User: What chemical problem does this site on a Sphingomonadaceae DUF695 domain-containing protein pose for an antibody Fv?

Target: MGFFDWFKRRVQPPAEAAPPPAPEVLEPDTPWRVGCGDDDVWMIDPEGVRRSVALADLFAIAIEASDTGTAGLDVWWLFYGEDEDLAFSAPLGAAGQAAMVARLSTLPGFRHDRLAEATESSDVDTFVLWQRPFD

Starting heavy (HC) and light (LC) variable domains: VH: EVQLLQSGAELVRPGALVKLSCKASGFTFTRSRIHWVKQRPEQGLEWFGWILPRNGKTIYDPKFQGKASITADTSSNTAYLQLSSLTSEDTAVYYCAGRGNFLGGSEYWGQGTSVTVSS VL: DVLMTQTPLSLPVSLGDQASISCRSSQSLPQRPGNNFFEWYLQKPGQSPKLLIYKISRRYSGVPDRFSGSGSGTDFTLKISRVEAEDLGVYYCFQGMQLPATFGGGTKLEIK

Predicted complex (target, then binder):
Amino acid sequence: MGFFDWFKRRVQPPAEAAPPPAPEVLEPDTPWRVGCGDDDVWMIDPEGVRRSVALADLFAIAIEASDTGTAGLDVWWLFYGEDEDLAFSAPLGAAGQAAMVARLSTLPGFRHDRLAEATESSDVDTFVLWQRPFD
Amino acid sequence: EVQLLQSGAELVRPGALVKLSCKASGFTFTRSRIHWVKQRPEQGLEWFGWILPRNGKTIYDPKFQGKASITADTSSNTAYLQLSSLTSEDTAVYYCAGRGNFLGGSEYWGQGTSVTVSS
Amino acid sequence: DVLMTQTPLSLPVSLGDQASISCRSSQSLPQRPGNNFFEWYLQKPGQSPKLLIYKISRRYSGVPDRFSGSGSGTDFTLKISRVEAEDLGVYYCFQGMQLPATFGGGTKLEIK
């Protein structure tokens, strides 16, 4: 199975990614979760709401750091989908991030150097990690 | 050099139709949203909508969706605004605006096209 | 539609003054990481609008650091710490967070 084929798989976890938590939103302290399955990248917020974008529709991945003033930088993953619209965001360090990154890092042109910069940065910035190639 | 170059001034009759052009150069036209904005004296700025030239998707302010038609021609890197059933209220300067970089801060405005609707 | 109300409508200043322009939305704008399309523009006579601030608080390339933006919810502010002659003109706020996108009515910054 080549790189391009992993965009087309529709295999339902649990074999392909860290399993998402059950979407039971009764506890307000539920951590953010993220993951990347065979065919989509997704997040679950603390209220248990799941959002996802199909990898075939994924347009761009970025990390945005802003200064909210409480504990240093407020740093978020941004996932852009069809029509270049923001599909969802999730905080840097969300549960499941390592497995998600392992899967996303196989995307052709994924910028590992930019990911490293984003995790080390003390500055307000937007770090583009991946953008779908032009045809 | 990034540029949005708009077509020249128009003097038109009430009830007529006009098609304004906005030609892009120096940035990737197909990956930029092109917005259209109306400015009447003392009325400020009114947003009409945008087009994504890559796939032709448009979003309109519902108030203008019958008045305005936004299109793009990727072979000529040109966006168009067509205004129909013109009245004196359509007398304005019309701007196109776009971003040359998807996630960057770059933004460019055309020089504006003056449309005068008179009997 | 989200109505954007700017105050004041006219702001007379002396060069070197601090200036503050307010923009209030008729409903709370949905602020999310990556979705903060709130901007400030300056339009000088005979020119197209020029972007000053995007994403609420980020200065556009080439904009002096005397310009700052802030805000959340319904209340947004543009500040100029020391007004210079090139800052004169009409300022517009803009939101693209909730369609249709809307502009404020404008604030004319002018010499006393």

Reply: The target offers a hydrophobic strand surface, including Phe59, Tyr80 and Val128, beside acidic Glu64, Asp83, Glu84 and Asp85. A binder has to cover the former without leaving buried carboxylates unpaired. Numbering is sequential along each chain. All structures and binding outcomes here are predictions, with no affinity measurements behind them.

User: What happens with HC N55Y + LC G34S + LC K55V + LC R58L?

Reply: The variant underperforms badly in silico and has no reliable pose. Originally, HC Asn55 (CDR-H2) hydrogen-bonds to target Asp83, while target Glu64 engages the LC Gly34 backbone (CDR-L1) and forms salt bridges with LC Lys55 and Arg58 (CDR-L2). Hydrophobic replacements probably leave that acid uncompensated, though no change is isolated.

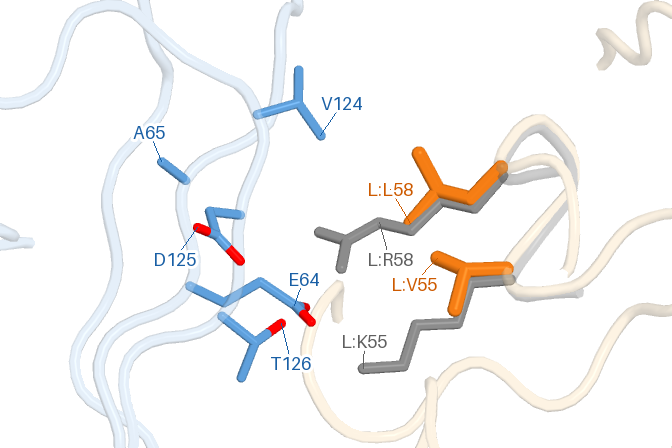
LC R58L + LC K55V laid onto the earlier pose near target Glu64 and Thr126, with old side chains gray, new ones orange and target residues blue. The close-ups each come from a single predicted structure, whose polar contacts are dashed; some don't hold up in repeat predictions, and the text doesn't count them.

User: And HC L52K, in CDR-H2?

Reply: The prediction is about level, so the starting design stays the current lead. Leucine packs against target Asp83 and Glu84. In a shifted pose, lysine keeps touching Asp83, hydrogen-bonds to its backbone and pairs with Asp85. The cost of desolvating another charge may cancel the gain.

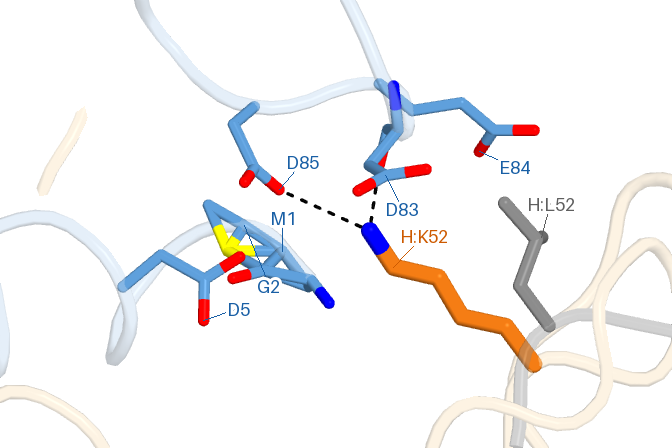
HC L52K with target Asp83, Glu84 and Asp85.

User: How about HC R31M + LC P33V?

Reply: This is a far poorer predicted binder, without a dependable pose. HC Arg31 (CDR-H1) originally lies against target Phe59 and Phe134 and hydrogen-bonds to the Arg132 backbone; LC Pro33 (CDR-L1) rests on target Trp76. Losing proline's rigidity could unsettle its loop, but the two effects cannot be separated.

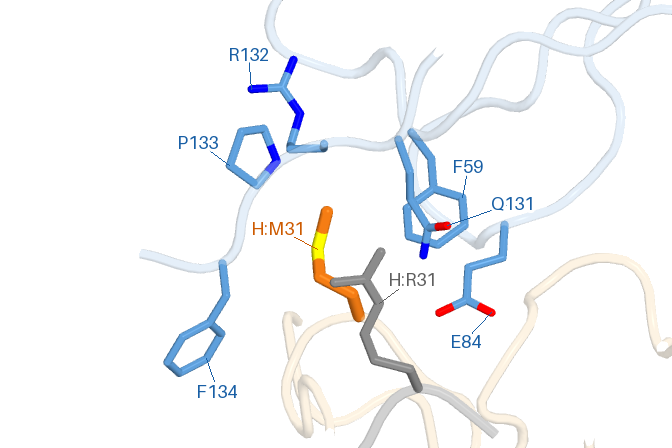
HC R31M with target Phe59, Arg132 and Phe134.

User: What about HC R31S + HC L103F + LC R32V + LC F37I?

Reply: It comes out ahead in the prediction and becomes the current lead. In CDR-H3, HC Phe103 retains leucine's contacts with target Tyr80 and Val128 and adds Ala60 and Ala62, plausibly filling the space above those small residues. HC Ser31 keeps only target Phe134, which HC Arg54 now touches too. In CDR-L1, previously unengaged positions reach the target: LC Val32 grazes Leu86 and LC Ile37 meets Trp6. The credit belongs to the combination.

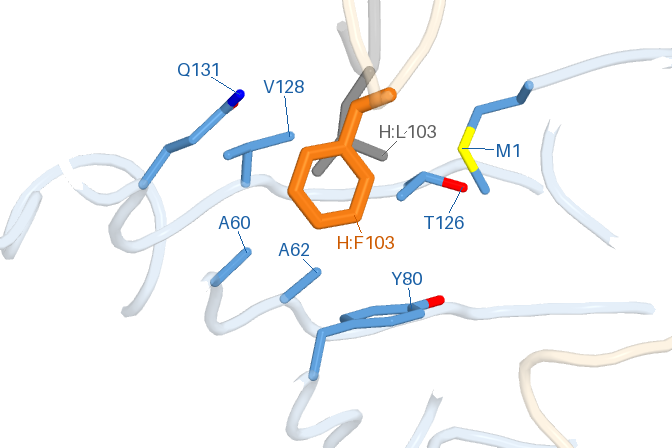
HC L103F with target Ala60, Ala62, Tyr80 and Val128.

User: How does LC G34R + LC E39D fare?

Reply: The modelled interface deteriorates sharply, and no trustworthy pose emerges. Both positions are in CDR-L1. In the current lead, LC Gly34 skims target Glu64, Leu78, Tyr80 and Leu86, while LC Glu39 makes no steady contact. Arginine may be too bulky there, although shortening Glu39 could also disturb the antibody itself.

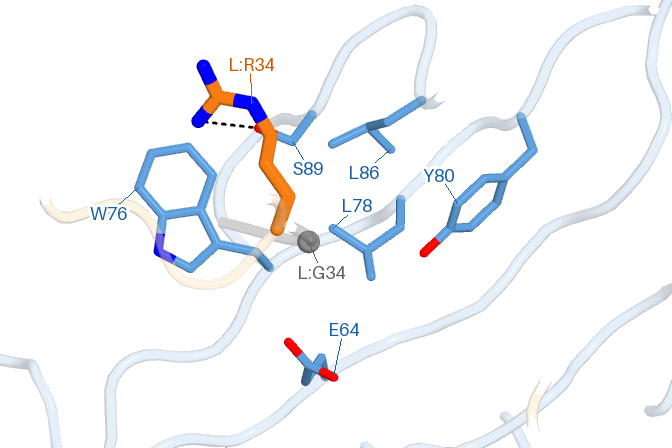
LC G34R with target Glu64, Leu78, Tyr80 and Leu86.

User: And HC G98R + HC R99K, in CDR-H3?

Reply: The pair is computed to be unfavorable. HC Gly98 brushes target Phe4 and HC Arg99 packs against it; neither replacement holds a steady contact. The pose moves, gaining some LC contacts but separating HC Phe102 from target Glu84 and HC Lys57 from Asp85. A large side chain replacing glycine may reshape the loop base.

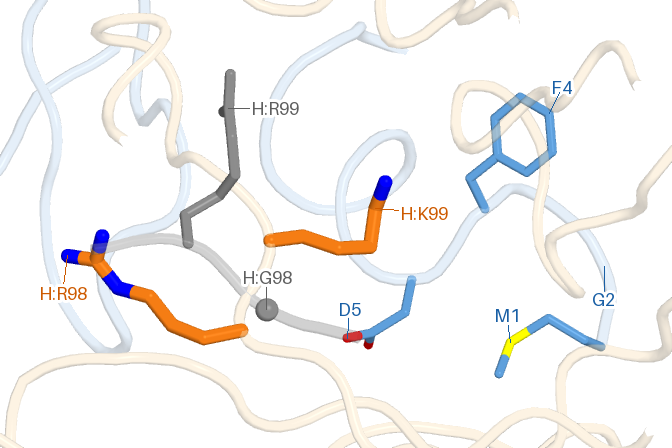
HC G98R + HC R99K with target Phe4 and Asp5.

User: What does HC R33K + HC N55Q do?

Reply: It comes out behind in the prediction. HC Lys33 (CDR-H1) preserves arginine's salt bridge to target Asp85 but drops the hydrogen bond to the Asp83 backbone. The longer HC Gln55 also loses its bond to Asp83, and the shifted pose costs HC Lys57 its pairing with Asp85. Geometry appears to matter beyond charge.

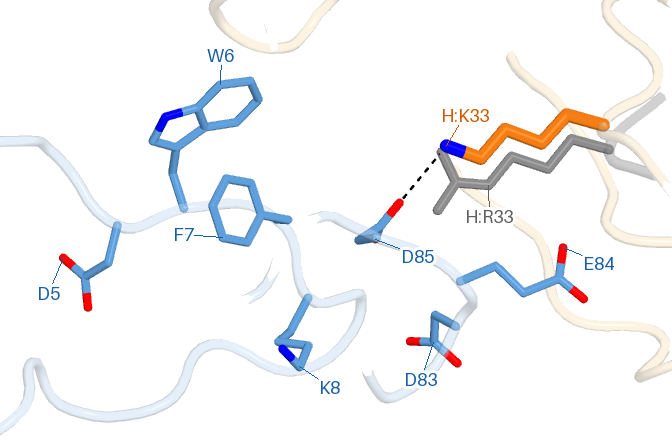
HC R33K with target Asp83, Glu84 and Asp85.

User: How about HC N55S + HC R99L + LC I37N + LC R58K?

Reply: This variant underperforms in silico. HC Ser55 merely grazes target Asp83, HC Leu99 leaves Phe4, and LC Asn37 leaves Trp6. LC Lys58 pairs with target Asp125, giving up arginine's contacts with Glu64, Ala65 and Val124. The LC Gly34 backbone bonds to Glu64 in the altered pose, apparently too little compensation.

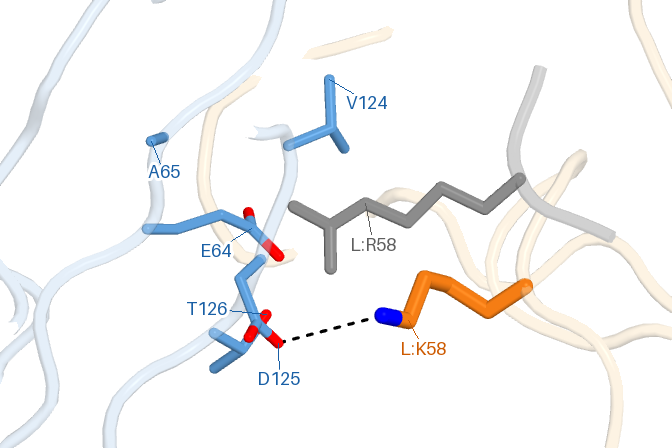
LC R58K with target Glu64, Ala65, Val124 and Asp125.

User: And HC R33N + HC R99T + HC F102V + LC K55T?

Reply: The combination is computed to be strongly unfavorable, with no credible pose. It removes the charges by which HC Arg33 pairs with target Asp85 and LC Lys55 with Glu64. It also shrinks HC Arg99, which covers target Phe4, and HC Phe102 (CDR-H3), which covers Phe59, Tyr80 and Glu84. Any of these losses could contribute.

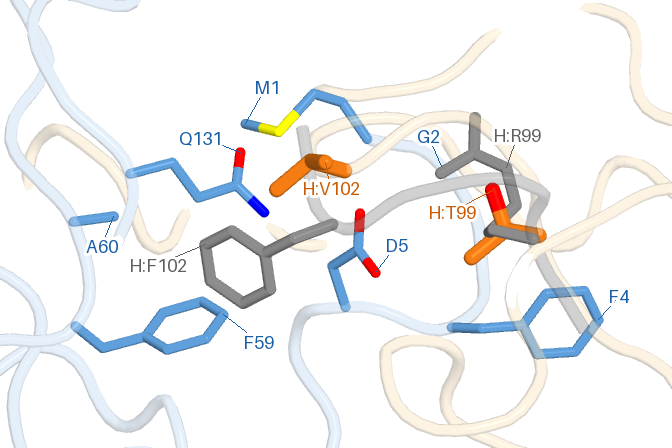
HC F102V + HC R99T laid onto the earlier pose, with target Phe4, Phe59 and Ala60.

User: What about HC S106T + LC G96I?

Reply: The modelled interface improves, and both changes enter the current lead. Neither position, in CDR-H3 and CDR-L3 respectively, steadily touches the target before or after. As the pose shifts, the LC Gly34 backbone bonds to target Tyr80 and LC Arg58 releases the Ala65 backbone. The branched side chains might steady the loops, but contacts do not establish that.

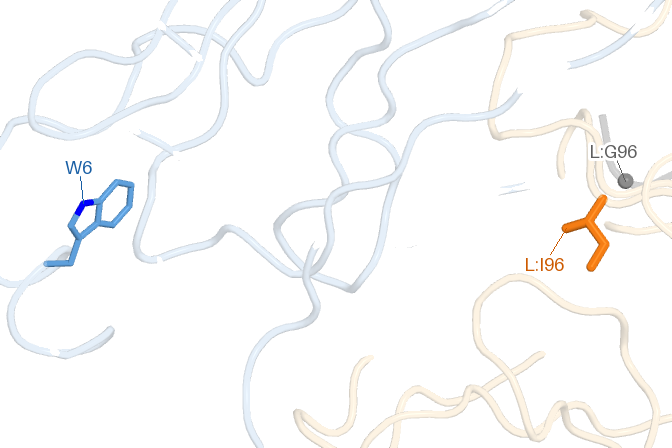
LC G96I with target Trp6.

User: And HC E107D, in CDR-H3?

Reply: It is a better predicted binder and takes over as the current lead. Neither acid has a steady target contact. Elsewhere, LC Arg58 gains a hydrogen bond to the target Asp125 backbone, so the shorter side chain presumably acts indirectly.

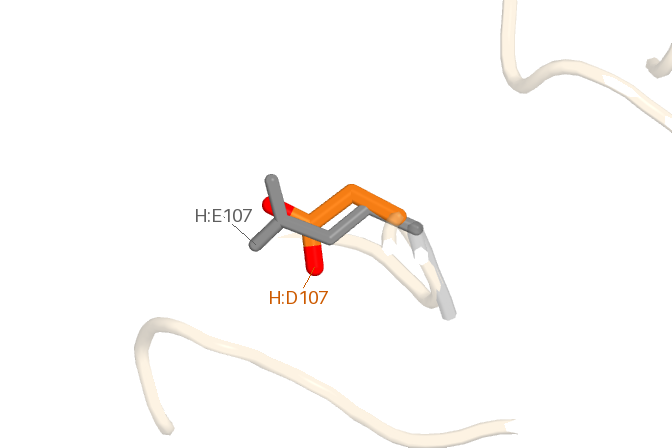
HC E107D, with no target residue close enough to be drawn.

User: What happens with HC R33Y + HC F103L + HC T106L + LC R58K?

Reply: It falls far behind in the prediction. HC Tyr33 hydrogen-bonds to target Asp85 and the Asp83 backbone but cannot form a salt bridge. HC Leu103 loses target Ala60, Ala62 and Val128, while HC Leu106 stays unengaged. LC Lys58 trades target Glu64 and Thr126 for a salt bridge with Asp125. The pose shifts, and charge pairing and packing probably suffer together.

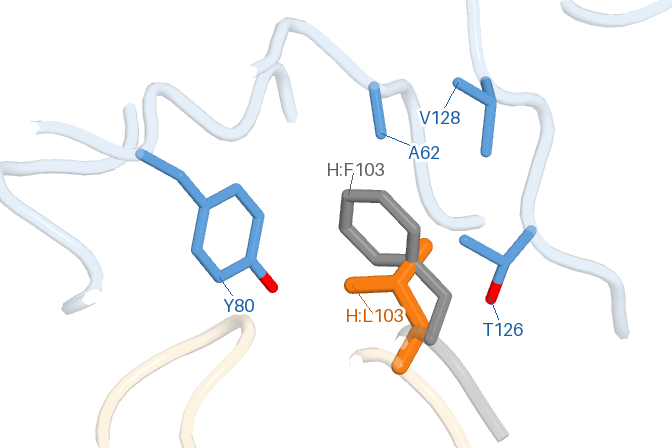
HC F103L, with the old binder laid onto the new pose, near target Ala62, Tyr80, Thr126 and Val128.

User: And HC R33Y alone?

Reply: It underperforms in silico, though less severely. Arginine pairs with target Asp85 and bonds to the backbones of Asp83 and Glu84; tyrosine, in a shifted pose, keeps only the Asp83 bond. This isolated change suggests that the acidic patch favors arginine's charge and multiple hydrogen-bond donors.

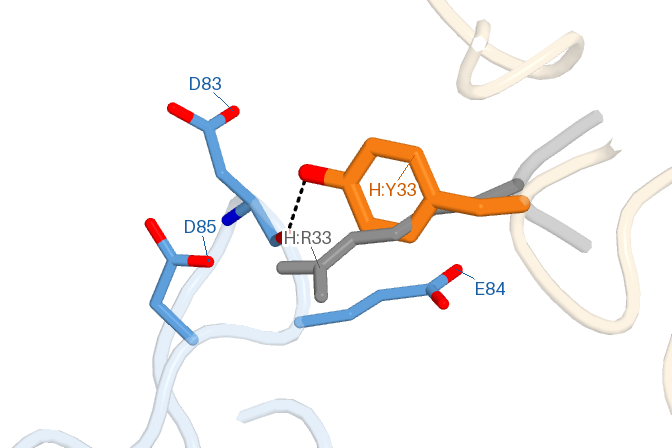
HC R33Y with target Asp83, Glu84 and Asp85.

User: How about HC F103L + LC R58N?

Reply: The modelled interface deteriorates. HC Leu103 again holds only target Tyr80 and Thr126, although HC Phe102 picks up Ala60 as the pose moves. Short, neutral LC Asn58 just brushes target Val124, abandoning Glu64, Asp125 and Thr126. Either change could account for the decline.

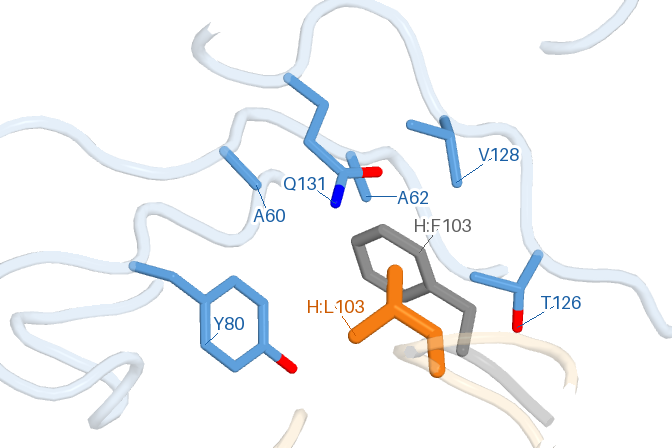
HC F103L with target Ala60, Ala62, Tyr80, Thr126 and Val128.

User: And HC S31Y?

Reply: Predicted binding is essentially unchanged, so serine stays. Tyrosine keeps the contact with target Phe59 and adds Phe134, which HC Thr28 also reaches in the shifted pose. Extra packing here seems to offer little.

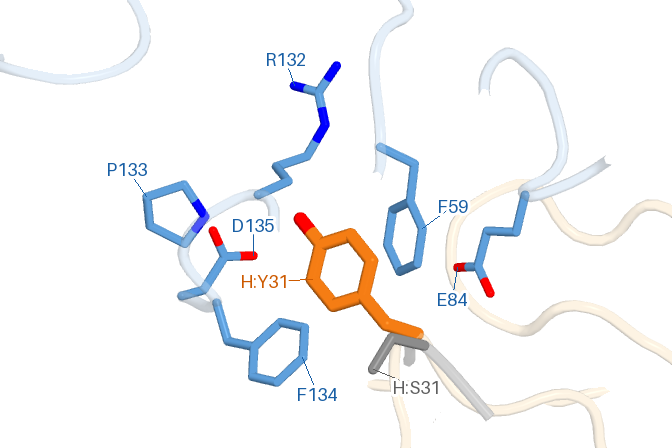
HC S31Y with target Phe59 and Phe134.

User: Which design is best overall?

Reply: The one carrying HC R31S + HC L103F + HC S106T + HC E107D + LC R32V + LC F37I + LC G96I. It far outperforms the start in silico, with a confidently modelled interface.

Its sequences: VH: EVQLLQSGAELVRPGALVKLSCKASGFTFTSSRIHWVKQRPEQGLEWFGWILPRNGKTIYDPKFQGKASITADTSSNTAYLQLSSLTSEDTAVYYCAGRGNFFGGTDYWGQGTSVTVSS VL: DVLMTQTPLSLPVSLGDQASISCRSSQSLPQVPGNNIFEWYLQKPGQSPKLLIYKISRRYSGVPDRFSGSGSGTDFTLKISRVEAEDLGVYYCFQIMQLPATFGGGTKLEIK

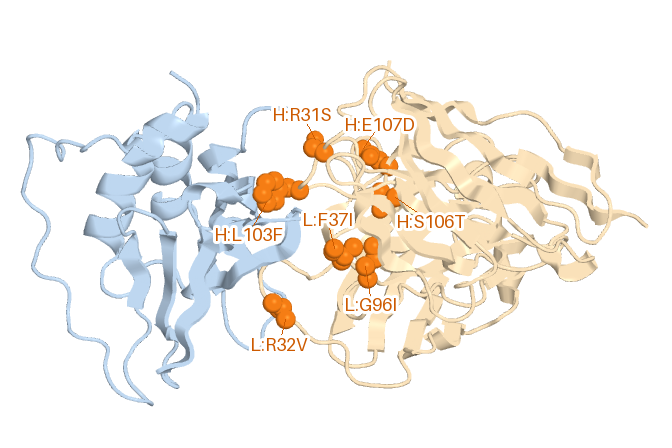
The whole final complex, with the target pale blue, the binder pale orange and side chains that differ from the start as orange spheres.

User: So what does this target want from a binder?

Reply: The predictions favor aromatic packing flanked by well-placed positive charges. HC Phe102 and Phe103 cover the target surface around Phe59, Ala60, Ala62, Tyr80 and Val128. Target Asp83, Glu84 and Asp85 are met by HC Arg33, Arg54 and Lys57, with HC Asn55 adding a hydrogen bond. LC Lys55 and Arg58 pair with target Glu64, while LC Pro33 and Gly34 fit against Trp76 and Tyr80.

The predictions argue against replacing HC Arg33, the best-isolated case. Variants that shrink the phenylalanines, enlarge LC Gly34, or replace HC Asn55, HC Arg99, LC Pro33, LC Lys55 or LC Arg58 also fare worse, though always with several changes at once. HC positions 31 and 52 tolerate some variety, and residues without direct contact, such as HC Asp107, can still improve predicted binding.